Mutating a nanobody against a Chitinophagaceae polymerase nucleotidyl transferase domain-containing protein

Target sequence: MSLSFNSNGHLHKTVELTLEEFEQHFGTNEWRKQKIRNALTLFEILGACGCTTVFIGGSFISTKINPNDIDLCFDLQNIDYDKLEQVFPDFFDHNKIGEIHRNLKCHVLYFDKTNHQFLHMLEKDKDGYPKGLVKINLKDIFYD

Starting nanobody, numbered sequentially like the target: EVQLVESGGGLVQAGGSLRLSCVASGISVAGKIFAWYRQPPGNERDWVATILVLGTLYADSVKGRFTVSRDNAKNTLYLQMNSLEPEDTATYYCWDFDHEIWGQGTLVTVSS

Here is the predicted structure of the unmutated complex.
């Protein structure tokens, strides 16, 4: 499928992609591919722990050639926190989120049924104009 | 019936290396999530590392020094520990994500 970008290099609206489509459209150089590989590790662990949805945003979801990081907003609704603690303790702690950003260049954000403030933040550019995100369904991607 | 058995622990000098093994039976290590933990004497278990299908995650205290891997043919997980420090002294355990099962542990003692 083809994606539609506005004159500022942002998606016109949020689109749902498969992992393969995401990698194809946004893994256009080695700089970007490395950040995608790092993000896939987080998708696997949170997906295994019950996360079904992630939204991807920031300058990574744009025409920018070498974005510094990738913004990931994970759905908290179905997460098994006991299992997550066993395989990556303190995942949503501020210090751990900072470590993940420093080491993996992934900025970890989240949303749930009642709190969408991070999604709303990602859906606007620096000037307050709307921009689209990439939605990925994590259910069953990493099973078997 | 489902078991994890750690081995490879022992006494080592600071700066040395050890390779721990975790042999699985009744389950496969291939394509599955496992973790390594350690319990220092008189303390709680601390997370060390997690091996995933697509990658590995490490605690800050061991990053750059420890490496996890798996050998599907031997149904075995490994923890390669380099540049060991006295603070690494602990009983080391492997843990299976799917069944939430611990091994019996293997003792590592790092002397200065």
């Amino acid at each position: 499928m083809s994606l539609s970008f506005n004159s500022n290099g942002h998606l016109h609206k949020t689109v749902e992609l498969t992992l393969e489509e995401f990698e194809q459209h946004f893994g256009t150089n080695e700089w970007r591919k490395q950040k995608i590989r790092n993000a896939l590790t987080l998708f696997e662990i949170l997906g295994a722990c019950g996360c079904t949805t992630v939204f991807i945003g920031g300058s990574f979801i744009s025409t920018k050639i070498n974005p510094n990081d990738i913004d990931l907003c994970f759905d908290l609704q179905n997460i098994d926190y006991d299992k997550l603690e066993q395989v990556f303790p303190d995942f949503f702690d501020h210090n751990k989120i900072g470590e993940i950003h420093r080491n993996l260049k992934c900025h970890v954000l989240y949303f749930d049924k009642t709190n969408h403030q991070f999604l709303h933040m990602l859906e606007k550019d620096k000037d307050g104009y709307p921009k689209g995100l990439v939605k990925i369904n994590l259910k069953d991607i990493f099973y078997d | 019936e489902v078991q994890l058995v750690e081995s490879g622990g022992g006494l080592v000098q600071a700066g040395g290396s050890l390779r721990l093994s975790c042999v699985a039976s009744g389950i496969s290590v291939a394509g599955k999530i496992f973790a390594w933990y350690r319990q220092p004497p008189g303390n709680e278990r601390d997370w060390v590392a997690t091996i995933l299908v697509l990658g590995t995650l490490y605690a800050d205290s061991v990053k750059g020094r420890f490496t996890v891997s798996r050998d599907n043919a031997k149904n075995t997980l490994y923890l390669q520990m380099n540049s060991l420090e006295p603070e690494d002294t602990a009983t080391y355990y492997c843990w299976d994500f799917d069944h939430e099962i611990w091994g019996q542990g293997t003792l590592v003692t790092v002397s200065s």

All structures and outcomes here come from prediction, not from measurement.

Round 1. The binder received Leu54Asn/Trp95Pro/Phe97Leu. On the target, Leu54 had touched Leu40, Glu44 and Phe142, Trp95 had touched Gln86 and Val87, and Phe97 had covered Ala48, Cys49, Lys83 and Val87. The prediction: a worse binder. Asn54 hydrogen-bonded to target Glu44, but Pro95 made no lasting contact and Leu97 reached only Gln86. Lost hydrophobic packing probably outweighed the polar gains, though no single mutation could be blamed.

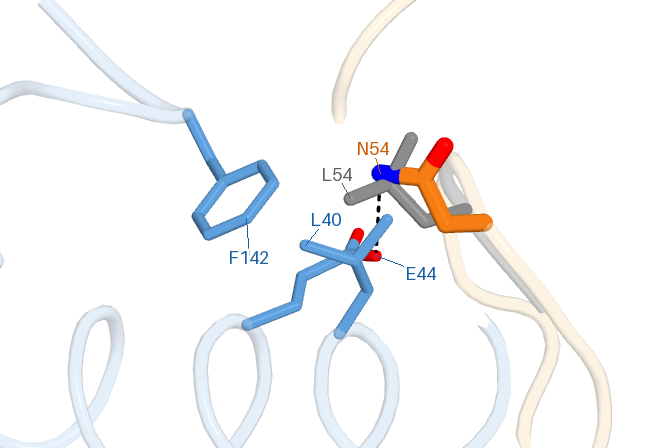
Leu54Asn, with the old side chain in gray, the new one in orange, and target Leu40, Glu44 and Phe142 in blue. Only one of the repeated predictions is pictured each time, with dashes for its possible hydrogen bonds; the description keeps to bonds found in a majority of the models.

Round 2. Phe97Gln replaced the CDR3 ring that lay against target Ala48, Cys49, Lys83 and Val87. When introduced into this binder, it was predicted to impair binding. Gln97 hydrogen-bonded to the Ala48 backbone but packed only against Lys83, suggesting that a polar amide suited this largely nonpolar patch poorly.

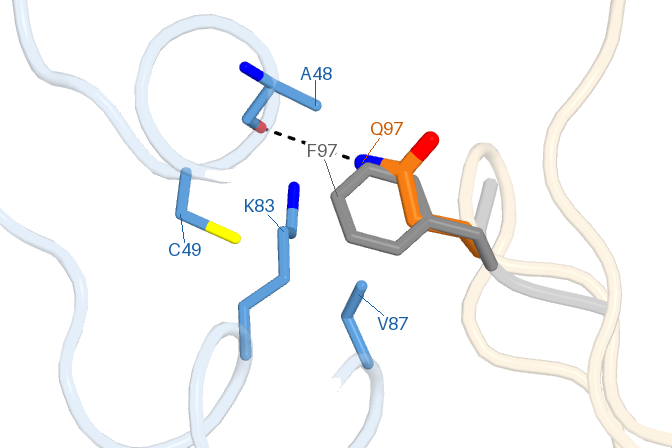
Phe97Gln beside target Ala48, Cys49, Lys83 and Val87.

Round 3. Leu57Asp changed a CDR2 residue resting on target Thr41 and Phe88. Against the parent sequence, it was predicted to leave a far poorer binder. Asp57 stayed against Phe88 and formed a salt bridge with target Lys96, which probably could not repay the cost of stripping water from a charge beside a hydrophobic surface.

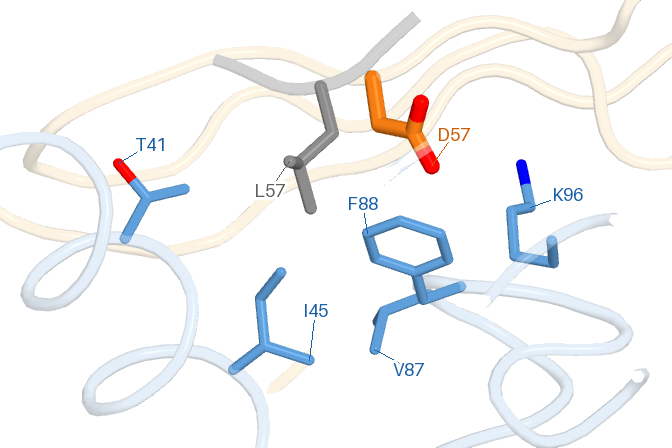
Leu57Asp among target Thr41, Ile45, Val87, Phe88 and Lys96.

Round 4. Leu57Ala shortened the same leucine on target Thr41 and Phe88. Its modelled effect was to weaken binding. Ala57 held no stable contact. Together with the larger penalty for aspartate, this suggested that removing nonpolar bulk was costly here and adding charge costlier still.

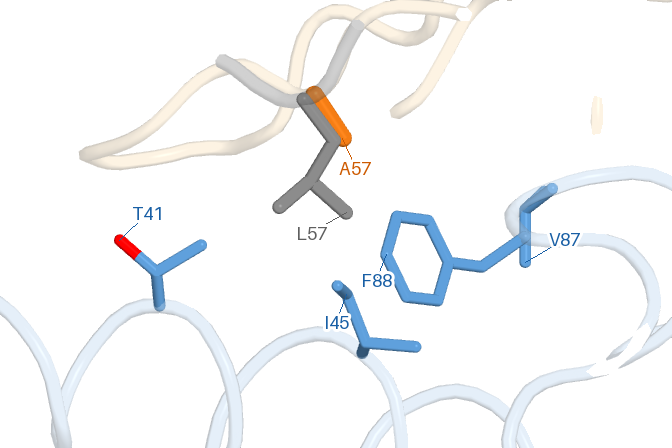
Leu57Ala near target Thr41, Ile45, Val87 and Phe88.

Round 5. Gly55Ser added a side chain where CDR2 only grazed target Thr41 and Glu44. The computed result: a better binder. Ser55 hydrogen-bonded to both residues and packed against Thr41, so a small hydroxyl apparently satisfied polar groups already within reach. The mutation joined the parent sequence.

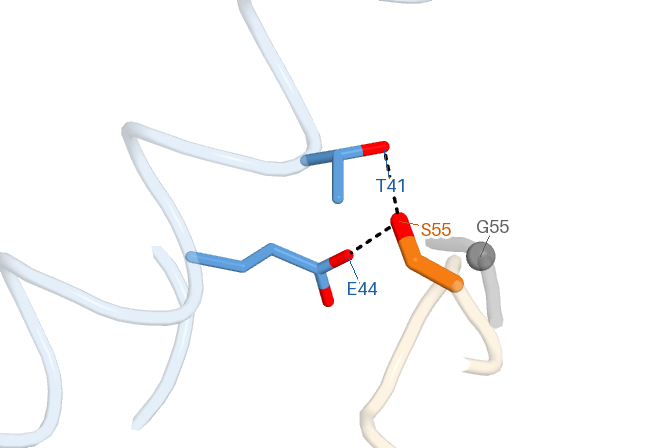
Gly55Ser beside target Thr41 and Glu44.

Round 6. Leu52Ile swapped isomers at a CDR2 position lying against target Glu44 and Ile45. Once introduced, it was predicted to impair binding severely. Ile52 kept both contacts, although binder Asp60 lost a salt bridge to target Lys96. The contacts did not readily explain so large a drop.

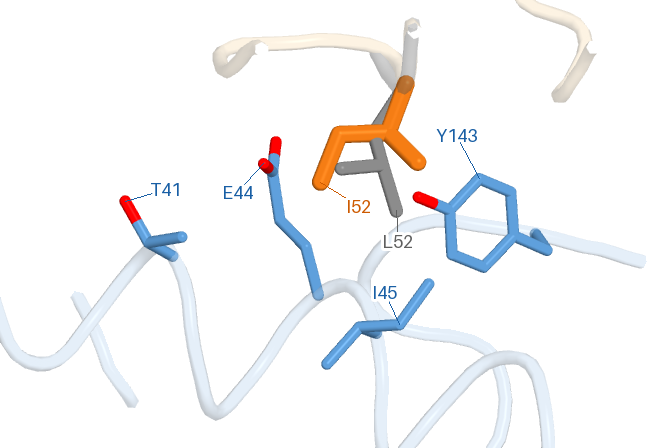
Leu52Ile among target Thr41, Glu44, Ile45 and Tyr143.

Round 7. Phe97Leu, now on its own, removed the ring covering target Ala48, Cys49, Lys83 and Val87. Against the parent sequence, predicted binding was essentially unchanged, and Phe97 stayed. Leu97 only brushed Ala48, Lys83 and Val87. Given the glutamine result, nonpolar character may have mattered more here than extensive contact.

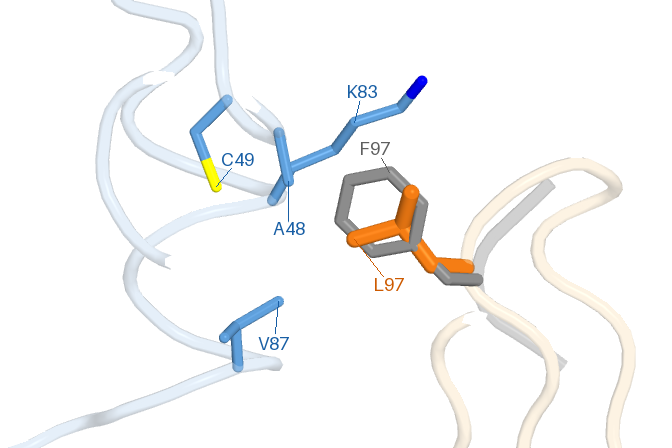
Phe97Leu beside target Ala48, Cys49, Lys83 and Val87.

Round 8. Gly31Ser altered a CDR1 residue that scarcely reached target Tyr143. What it did to modelled binding was leave it about as it was, so it was not retained. Ser31 remained just as marginal, presumably too far from the target to use its hydroxyl.

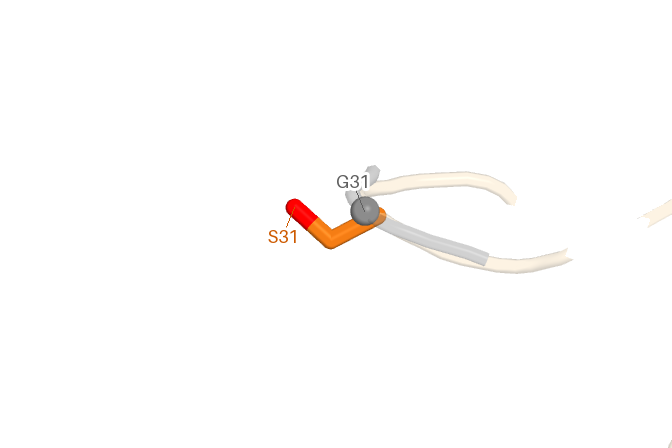
Gly31Ser, with no target residue near enough to be drawn.

Round 9. Glu100Ser trimmed a CDR3 residue that leaned on target Lys83 without forming a salt bridge. The prediction: a better binder. Ser100 made only glancing contact with Lys83, while binder Trp47 regained packing against target Phe88. The glutamate may have been dispensable, but the contacts offered no clear cause for the gain. Ser100 was carried forward.

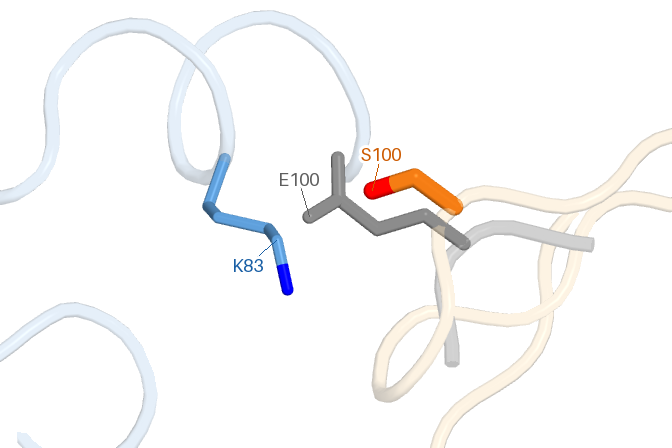
Glu100Ser beside target Lys83.

Round 10. Gly31Arg/Leu52Thr/Val53Ile came together. Gly31 had no lasting contact, Leu52 rested on target Glu44, and the Val53 backbone hydrogen-bonded to that same glutamate. When introduced into this binder, the trio was predicted to improve binding. Thr52 hydrogen-bonded to Glu44, Ile53 added packing and a backbone hydrogen bond with target Tyr143, and Arg31 skimmed Phe142 and Tyr143. The CDR2 fit probably improved, although Ser55 lost hydrogen bonds and this round could not apportion credit. All three entered the parent sequence.

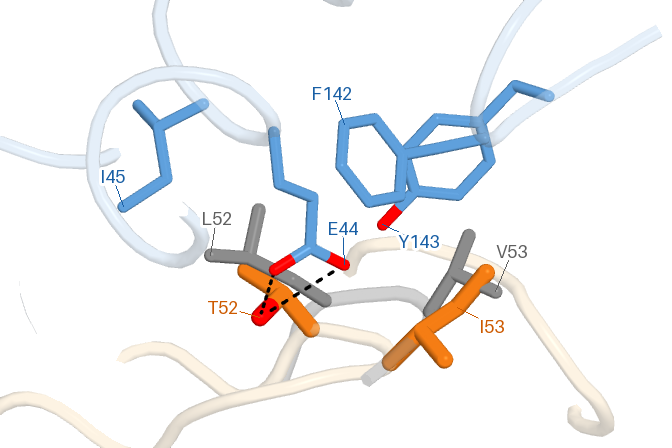
Val53Ile and Leu52Thr among target Glu44, Ile45, Phe142 and Tyr143.

Round 11. Before Ile53Asp/Phe97Tyr/Ser100Met, Ile53 engaged target Glu44 and Tyr143, Phe97 covered the patch around Ala48, and Ser100 grazed Lys83. Against the parent sequence, the combination was predicted to leave a much poorer binder. Met100 packed against Lys83, but Tyr97 lost Cys49 and Asp53 lost both backbone hydrogen bonds and the Tyr143 packing. Repulsion between Asp53 and target Glu44 was one plausible contributor.

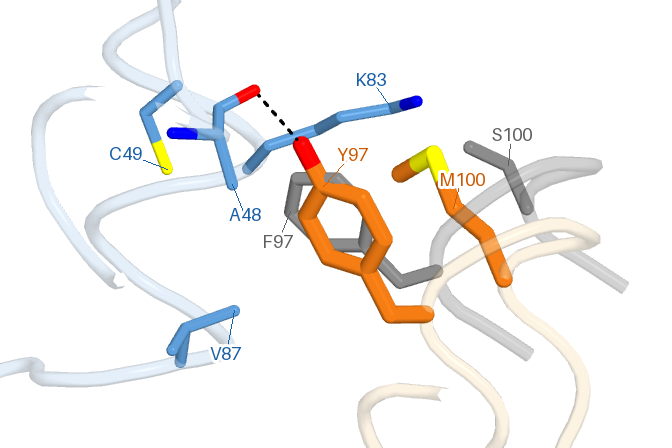
Phe97Tyr and Ser100Met near target Ala48, Cys49, Lys83 and Val87.

Round 12. Ile53Val reverted the residue that packed against target Tyr143 and bonded through its backbone to Glu44 and Tyr143. Its computed effect was to weaken binding sharply. Val53 held on to Glu44 but lost Tyr143. With Arg31 and Thr52 still present, this isolated the value of isoleucine, whose extra carbon apparently helped it reach the aromatic ring.

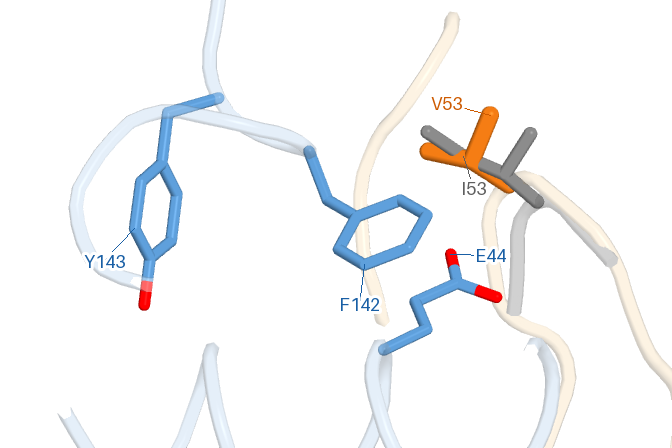
Ile53Val beside target Glu44, Phe142 and Tyr143.

Round 13. Arg31Asn/Leu54Met/Leu57Met replaced an arginine skimming target Phe142 and Tyr143, a leucine against Leu40, Thr41, Glu44 and Phe142, and another against Ile45 and Phe88. The modelled outcome: a far worse binder. The methionines kept all those partners except Thr41, Asn31 only grazed Tyr143, and binder Ile53 lost its hydrogen bond to that tyrosine. Flexible methionines may have fitted less snugly, but the mutations were not separated.

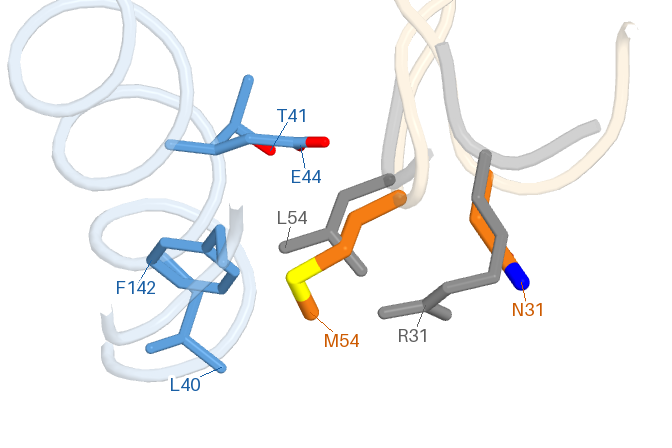
Leu54Met and Arg31Asn, with target Leu40, Thr41, Glu44 and Phe142.

Round 14. In Ser55Thr/Leu57Gln/Phe97Leu, the outgoing serine lightly touched target Thr41, Glu44 and Ile45, the leucine met Ile45 and Phe88, and the phenylalanine spanned Ala48, Cys49, Lys83 and Val87. Introducing the three was predicted to impair binding greatly. Thr55 packed against Thr41, Gln57 lost Ile45, and Leu97 kept only Lys83 and Val87. Earlier rounds made polarity at position 57 a likely suspect, though unproven.

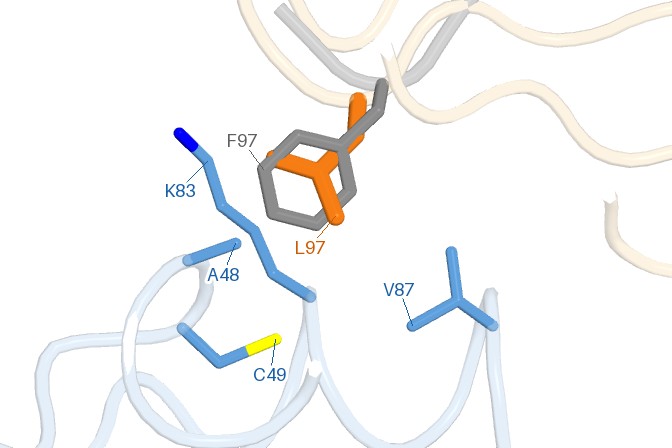
Phe97Leu near target Ala48, Cys49, Lys83 and Val87.

Round 15. Thr50Trp/Thr52Val/Asp98Leu altered threonines that hydrogen-bonded to the target's Val87 backbone and Glu44, plus an aspartate just reaching Lys83. Against the parent sequence, this was predicted to leave a far poorer binder. The complex could not be modelled reliably, so new contacts were unknown. Removing both hydroxyls and crowding Val87 with a bulky indole were possible causes.

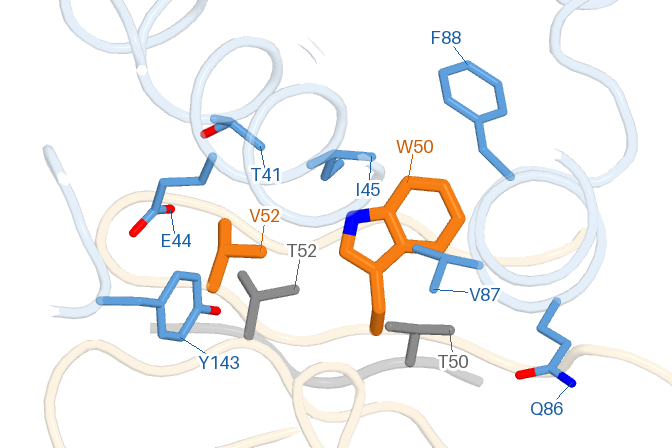
Thr50Trp and Thr52Val, with target residues including Glu44, Gln86, Val87 and Phe88.

Round 16. Phe97Tyr added a hydroxyl to the ring over target Ala48, Cys49, Lys83 and Val87. What it did to predicted binding was weaken it. Tyr97 hydrogen-bonded to the Ala48 backbone but stopped packing against Ala48 and Cys49. As with glutamine, the new bond seemed a poor exchange for placing a polar group in this patch.

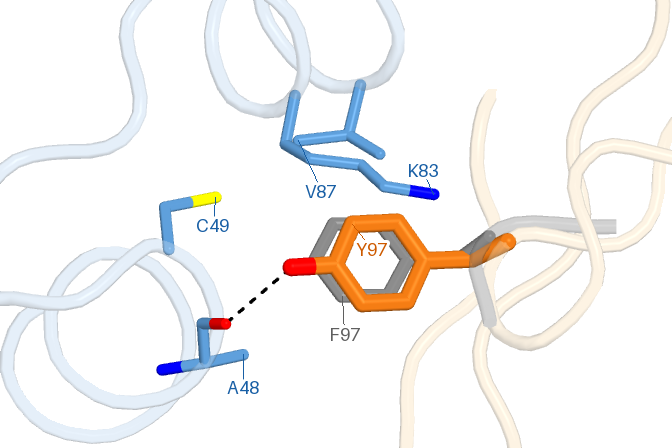
Phe97Tyr beside target Ala48, Cys49, Lys83 and Val87.

Round 17. Arg31Leu/Ile53Met/Phe97Leu changed the arginine near target Phe142 and Tyr143, the isoleucine holding Glu44 and Tyr143, and the ring over the Ala48 patch. The prediction: a much worse binder. Leu31 made no stable contact, Met53 traded Tyr143 for Phe142, and Leu97 retained only Lys83 and Val87. Losing Tyr143 echoed round 12 and may have contributed.

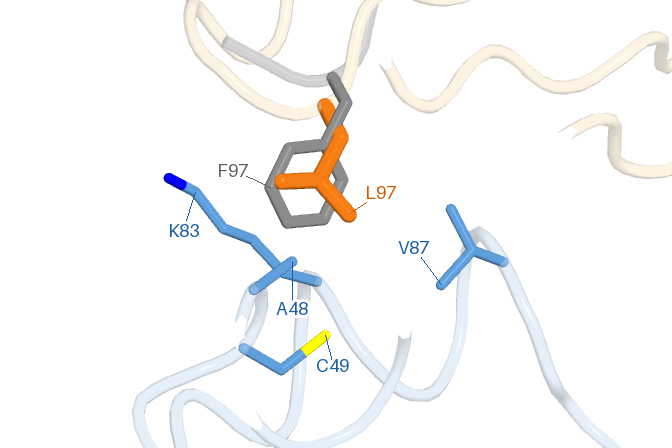
Phe97Leu with target Ala48, Cys49, Lys83 and Val87.

Round 18. Leu54Tyr enlarged the residue nestled among target Leu40, Thr41, Glu44 and Phe142. When introduced, it was predicted to impair binding severely. Tyr54 kept a backbone hydrogen bond to Glu44 but packed only against Phe142, and binder Ile53 lost its bond to Tyr143. The rigid ring probably could not fit where leucine had.

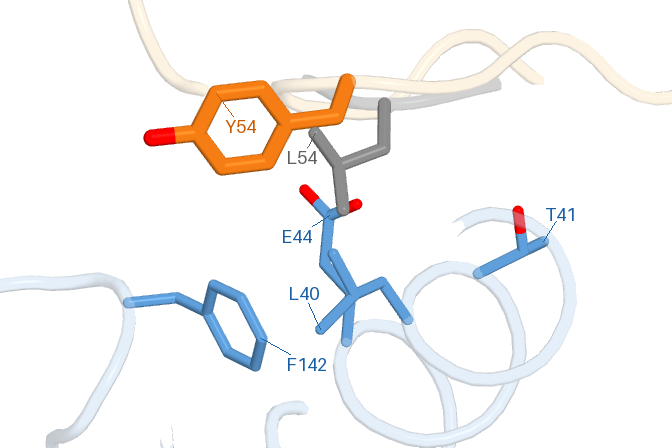
Leu54Tyr among target Leu40, Thr41, Glu44 and Phe142.

The best design, from round 10, carried Gly31Arg/Leu52Thr/Val53Ile/Gly55Ser/Glu100Ser. Its interface was modelled with confidence, and it was predicted to bind far better than the starting nanobody.

Final sequence: EVQLVESGGGLVQAGGSLRLSCVASGISVARKIFAWYRQPPGNERDWVATITILSTLYADSVKGRFTVSRDNAKNTLYLQMNSLEPEDTATYYCWDFDHSIWGQGTLVTVSS

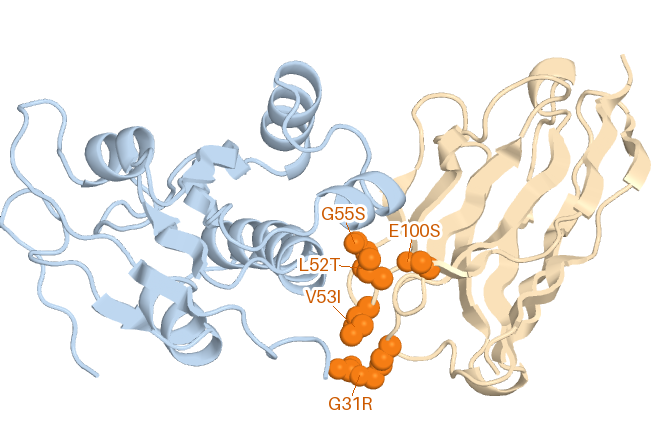
The final complex, with the target pale blue, the binder pale orange and the changed side chains as orange spheres.

For this target, the predictions favored a CDR2 that surrounded Glu44 with hydrogen bonds, from binder Thr52 and the backbones of residues 53 and 54, and set well-fitting aliphatic side chains alongside. These were Ile53 against target Tyr143, Leu54 against Leu40, Thr41 and Phe142, and Leu57 against Ile45 and Phe88. In CDR3, they favored a nonpolar residue at 97 facing target Ala48, Cys49, Lys83 and Val87. Serine was preferred over the starting residues at binder positions 55 and 100. Binder Ile33, Tyr37, Thr50 and Trp95 held target Gln86 and Val87 between them, though none was tested alone.

The predictions argued against charge or truncation at binder position 57, polar groups at 97, tyrosine at 54, and even the conservative Leu52Ile and Ile53Val. A new hydrogen bond or salt bridge generally did not pay when it displaced hydrophobic packing.